The target is a bacterial SCP orthologue domain-containing protein from Actinomycetes.

Target sequence: MVGQYSSAPTHRAVPRHAGDNGEVKRIDPARGEAALRAALRDAEVPESHHDAVTHHNLLTAVRWTLGLLAERHPGHGVEVRVPPAGAVQVLEGPAHRRGTPPNVVETTPGTWIALAAGRLSWDDALHRGLVAASGIRADLSGCLPVVTLEEAE

Starting binder: MSEELRSLIEDLREHGEEDVVSFARLKGVSEESVRAFRREMRYVREKLERALESEEGLEEAFYFVERLVREGSLELEVRKGFKYFLFYLESLR

All structures and binding outcomes described here were computed, not measured.

The first mutant was Ser7Phe + Phe87Tyr. Binder Ser7, on helix 1, grazed target Asp28 and Arg31, while Phe87, on helix 4, rested against target Val53. Predicted binding was essentially unchanged, and the starting design remained the running best. Phe7 only brushed the target and Tyr87 kept the Val53 contact, suggesting that neither added much useful surface.

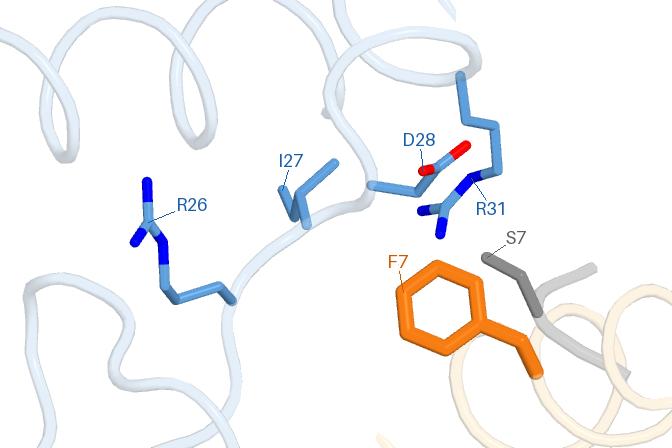
Ser7Phe near target Arg26, Asp28 and Arg31, with the old side chain gray, the new one orange and target residues blue. These views use one predicted model apiece and draw its polar contacts as dashes; only those that persist from model to model count as bonds in the text.

Phe87Glu + Tyr88Gln replaced two aromatic residues that lay against target Val53, with Tyr88 also meeting target His56. The calculation favored this mutant, which became the running best. Neither new side chain held a steady contact with the target, so the contacts do not explain the gain.

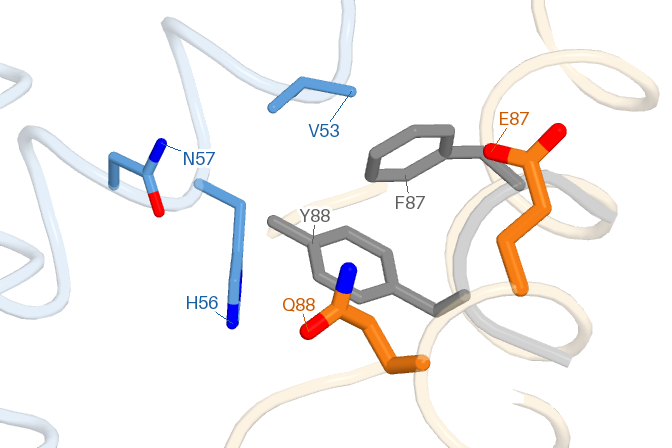
Phe87Glu + Tyr88Gln beside target Val53, His56 and Asn57.

Lys27Glu + Tyr84Trp changed a lysine that hydrogen-bonded to the backbone of target Ser48 and His50, and a tyrosine then lying against target Val53 and His56. The modelled interaction got weaker. Both positions lost their contacts. Glutamate cannot donate hydrogen bonds to backbone carbonyls as lysine can, and tryptophan may have been too large.

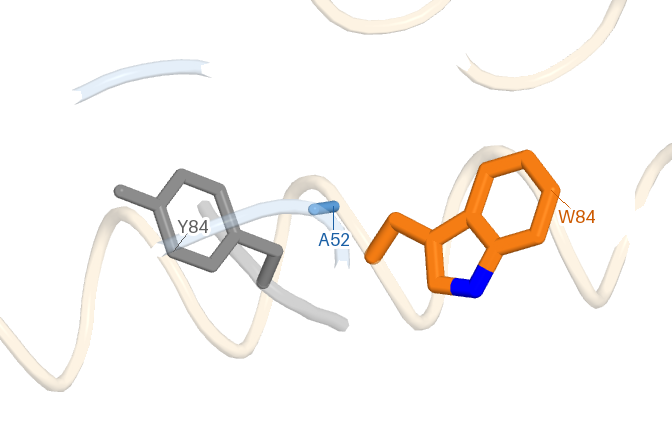
Tyr84Trp near target Ala52, with the old binder superimposed on the new pose.

In His15Glu + Ser22Tyr, the original histidine touched target Arg63, and the serine hydrogen-bonded to target His55 while contacting target Pro84. Predicted binding was much weaker. The binder could not be placed reliably, leaving no new contacts to interpret. Tyrosine may have overfilled the serine's niche, although the loss of His15 could also have been responsible.

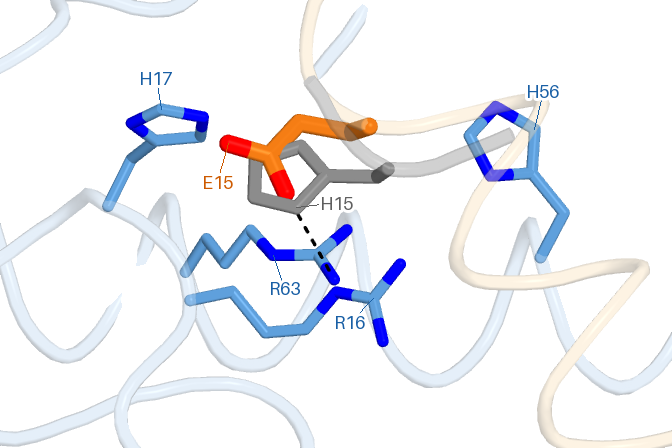
His15Glu with target Arg16, His17, His56 and Arg63.

Leu76Glu + Gln88Leu altered two helix 4 residues, neither in steady contact with the target. The modelled interface improved greatly, and both substitutions were carried forward. Glu76 made no lasting contact, but Leu88 settled against target Ala52, Val53 and His56. Binder Leu8, Phe23 and Ser91 also gained contacts with target Arg31, His50 and Val53, respectively, although backbone hydrogen bonds to target His55 were lost. Leucine covering a largely nonpolar patch is the likeliest explanation, but it was not tested alone.

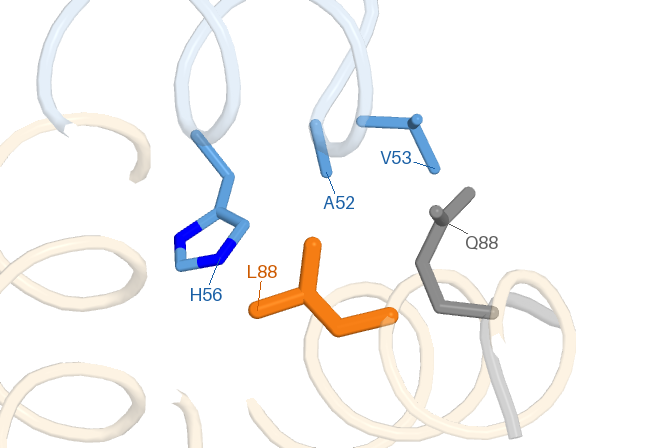
Gln88Leu with target Ala52, Val53 and His56, the old binder overlaid on the new pose.

His15Ile + Leu88Ile replaced the histidine beside target Arg63 and the leucine on the Ala52, Val53 and His56 patch. The calculation strongly disfavored the pair. Ile15 still touched Arg63, but Ile88 lost the patch and the binder shifted. Isoleucine branches closer to the backbone than leucine and is less suited to a helix, which may have mattered at either position.

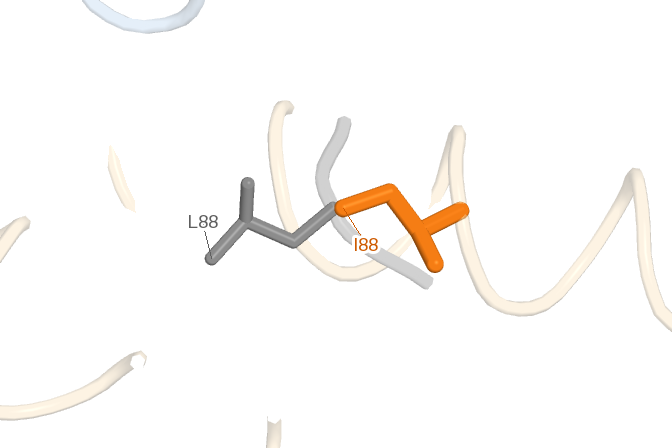
Leu88Ile, with the old binder overlaid on the new pose and no target residue near enough to draw.

Ser22Leu + Tyr84Met removed the serine next to target His55 and Pro84, along with a tyrosine that now touched target Ala52. The modelled interaction got much weaker, and no dependable binding geometry emerged. Like tyrosine before it, leucine at position 22 added bulk where a small hydrogen-bonding group had sat. This suggests a tight site, though Met84 may have contributed.

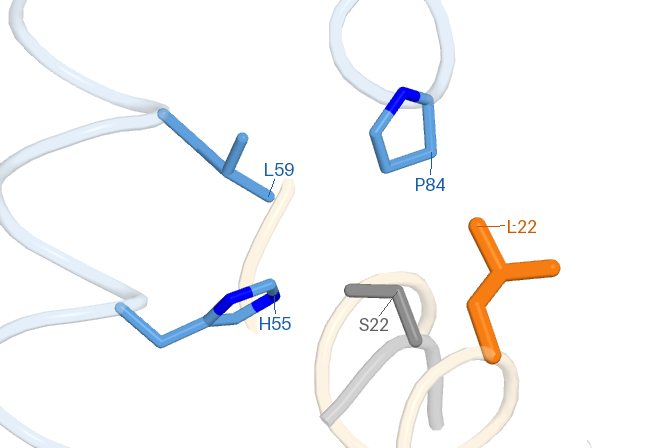
Ser22Leu near target His55, Leu59 and Pro84, with the mutant placed on the earlier design's pose.

In Leu8Ile + Phe23Tyr, the original leucine leaned on target Arg31, and the phenylalanine lay across target His50, Asp51, Ala52 and His55. The modelled interface deteriorated sharply. The binder moved, Ile8 scarcely reached Arg31, and Tyr23 lost His50 while gaining a backbone hydrogen bond to His55. Binder Leu88 also lost target Val53 and His56, so two conservative substitutions on helix 1 apparently disturbed the fit of helix 4.

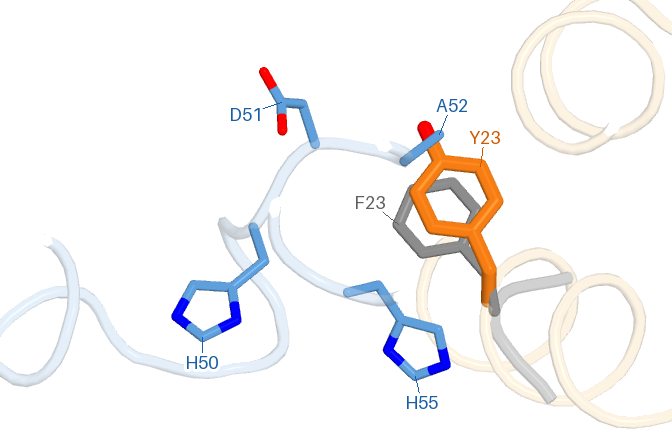
Phe23Tyr among target His50, Asp51, Ala52 and His55.

His15Asn + Phe23Tyr paired the same ring substitution with replacement of the histidine against target Arg63. Predicted binding was weaker than for the running best. Asn15 kept the Arg63 contact, but Tyr23 again lacked target His50, and binder Leu88 again lost target Val53 and His56. The recurrence suggests that the added hydroxyl changed how the binder sat, although neither mutant isolated it.

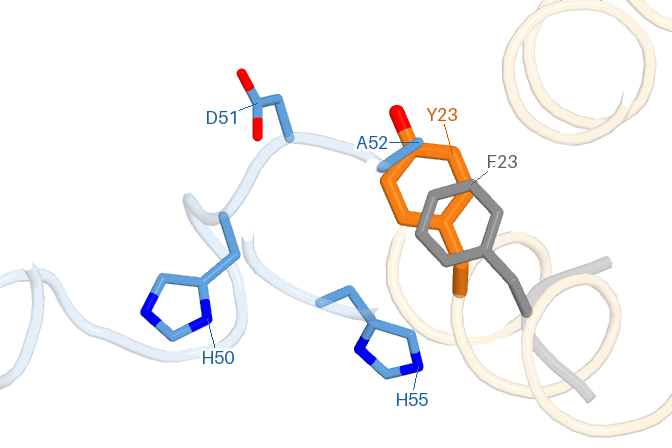
Phe23Tyr, from the mutant also carrying His15Asn, with target His50, Asp51, Ala52 and His55.

Asp11Glu + Leu88Ile lengthened an aspartate that formed a salt bridge with target Arg31 and a hydrogen bond with target His56, and reshaped the leucine on the target's Val53 patch. The combination was expected to hurt binding severely. The predicted arrangement was too uncertain to separate the two effects, but Ile88 had already failed to reach its patch in another mutant, making it a plausible cause.

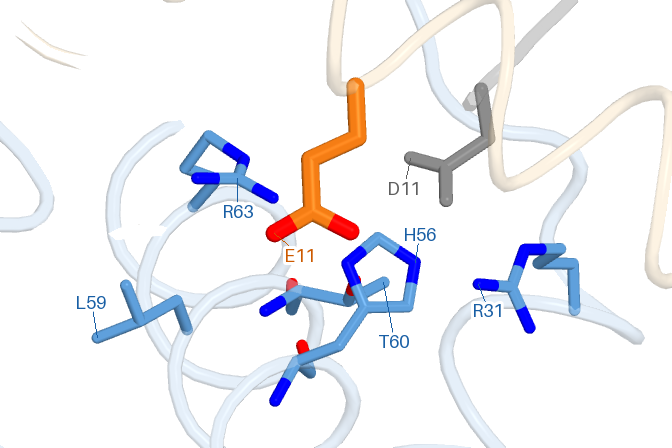
Asp11Glu near target Arg31, His56 and Thr60, with the mutant superimposed on the earlier design's pose.

Asp11Ser + His15Trp changed the aspartate linked to target Arg31 and His56, and the histidine adjoining target Arg63. This mutant was heavily disfavored by the calculation, which found no convincing placement for it. Serine cannot form the salt bridge, and tryptophan may have crowded Arg63.

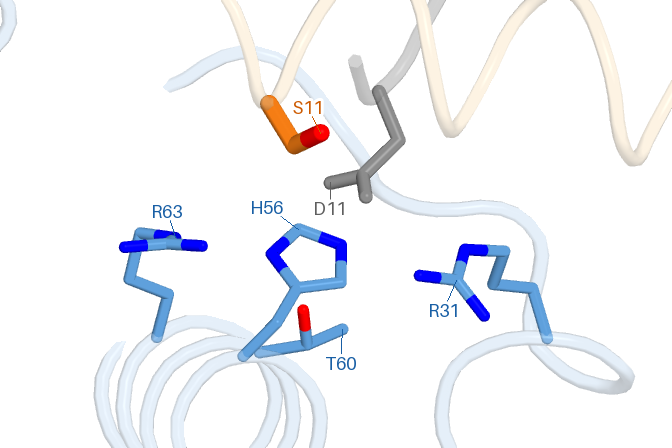
Asp11Ser with target Arg31, His56, Thr60 and Arg63, the mutant overlaid on the earlier design's pose.

Asp11Glu + Ala24Met altered the same partner of target Arg31 and His56, together with an alanine that had no stable target contact. The modelled interaction got stronger, and this mutant became the running best. Glu11 kept the salt bridge and the His56 hydrogen bond, added a hydrogen bond to target Thr60, and nestled against both His56 and Thr60. Met24 did not engage the target, so glutamate's longer reach probably helped, though an indirect effect of methionine cannot be excluded. The result also pointed toward Ile88 as the liability in Asp11Glu + Leu88Ile.

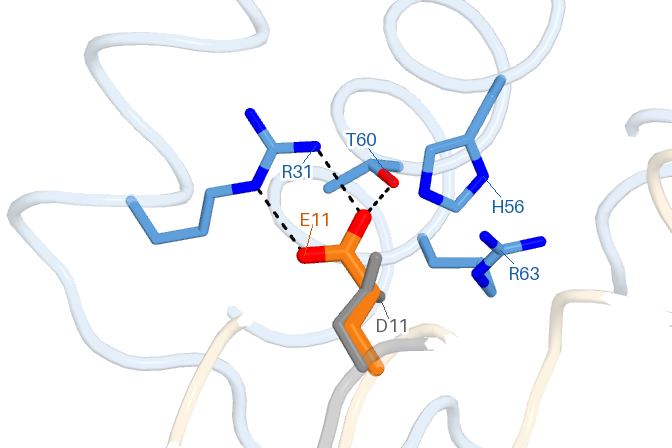
Asp11Glu beside target Arg31, His56, Thr60 and Arg63.

His15Lys + Phe23Ser replaced the histidine at target Arg63 and the ring spanning target His50, Asp51, Ala52 and His55. Predicted binding was far weaker. Lys15 brought a positive charge close to Arg63, and Ser23 touched only His55. Charge repulsion and lost packing probably both contributed.

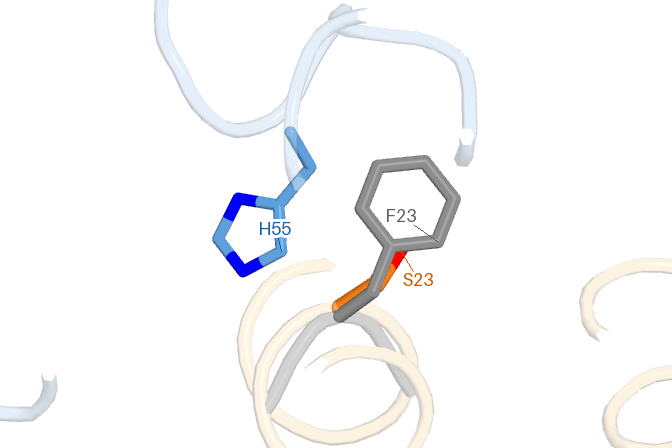
Phe23Ser next to target His55, with the old binder superimposed on the new pose.

Glu11Arg + Asp19Glu changed two acidic binder residues. Glu11 engaged target Arg31, His56 and Thr60, while Asp19 formed a salt bridge with target Arg63, hydrogen-bonded to His56 and touched target Leu59. The modelled interface deteriorated greatly. The binder shifted, and Arg11 merely skimmed target Lys25, Arg26 and Ile27. Because Glu19 retained the aspartate's partners, the charge reversal facing Arg31 is the more likely cause.

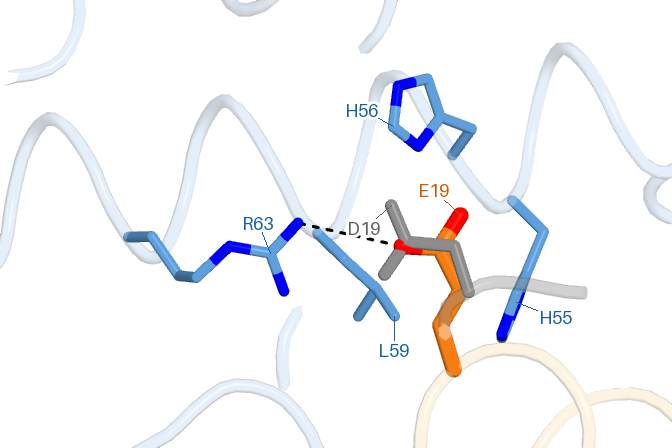
Asp19Glu with target His55, His56, Leu59 and Arg63.

Leu8Trp + Asp19Tyr put aromatic rings in place of the leucine against target Arg31 and the aspartate meeting target His56, Leu59 and Arg63. The modelled interaction became far weaker, and the binder's position was left uncertain. Tyrosine could not preserve the Arg63 salt bridge, and either ring may have been too bulky.

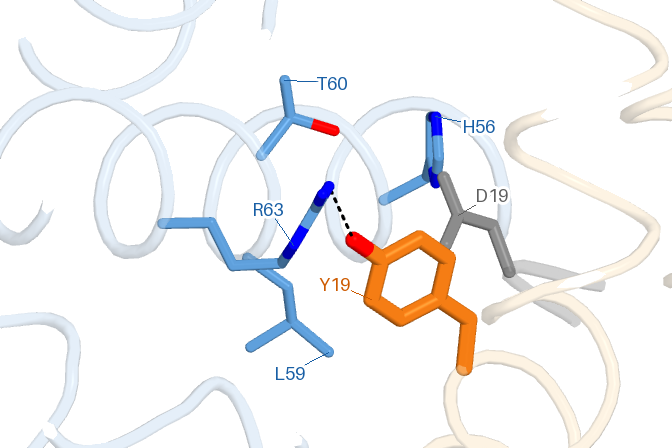
Asp19Tyr near target His56, Leu59, Thr60 and Arg63.

The best design overall carried Asp11Glu + Ala24Met + Leu76Glu + Phe87Glu + Tyr88Leu relative to the start. Its predicted binding was much stronger than that of the starting binder, and its interface was modelled with confidence.

Final binder: MSEELRSLIEELREHGEEDVVSFMRLKGVSEESVRAFRREMRYVREKLERALESEEGLEEAFYFVERLVREGSLEEEVRKGFKYFLELLESLR

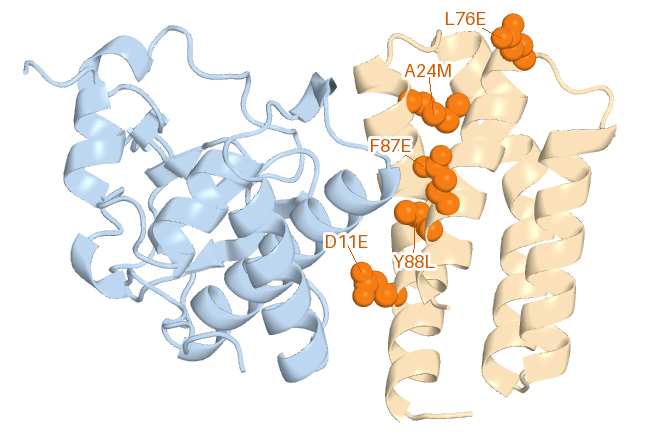
The final complex, with the target pale blue, the binder pale orange and side chains that differ from the start shown as orange spheres.

Against this target, the predictions favor a binder whose helix 1 presents acids to the target's arginines: glutamate at position 11 for target Arg31, His56 and Thr60, and aspartate at 19 for target Arg63 and His56. On the same helix they favor leucine at 8, histidine at 15, a small serine at 22 beside target His55 and Pro84, and phenylalanine at 23 across target His50, Asp51, Ala52 and His55. Binder Lys27 adds a hydrogen bond to the backbone of target Ser48. Binder Leu12 and Glu14, which were never varied, meet target His56 and Lys25, respectively. On helix 4, the preferred residues are leucine at 88, covering target Ala52, Val53 and His56, and tyrosine at 84 alongside it.

Because the substitutions came in pairs, each single-position preference remains an inference. With that limit, the predictions argue against positive charge at binder positions 11 and 15, loss of the acid at 11 or 19, bulk at 22, tyrosine or a small residue at 23, and isoleucine at 88.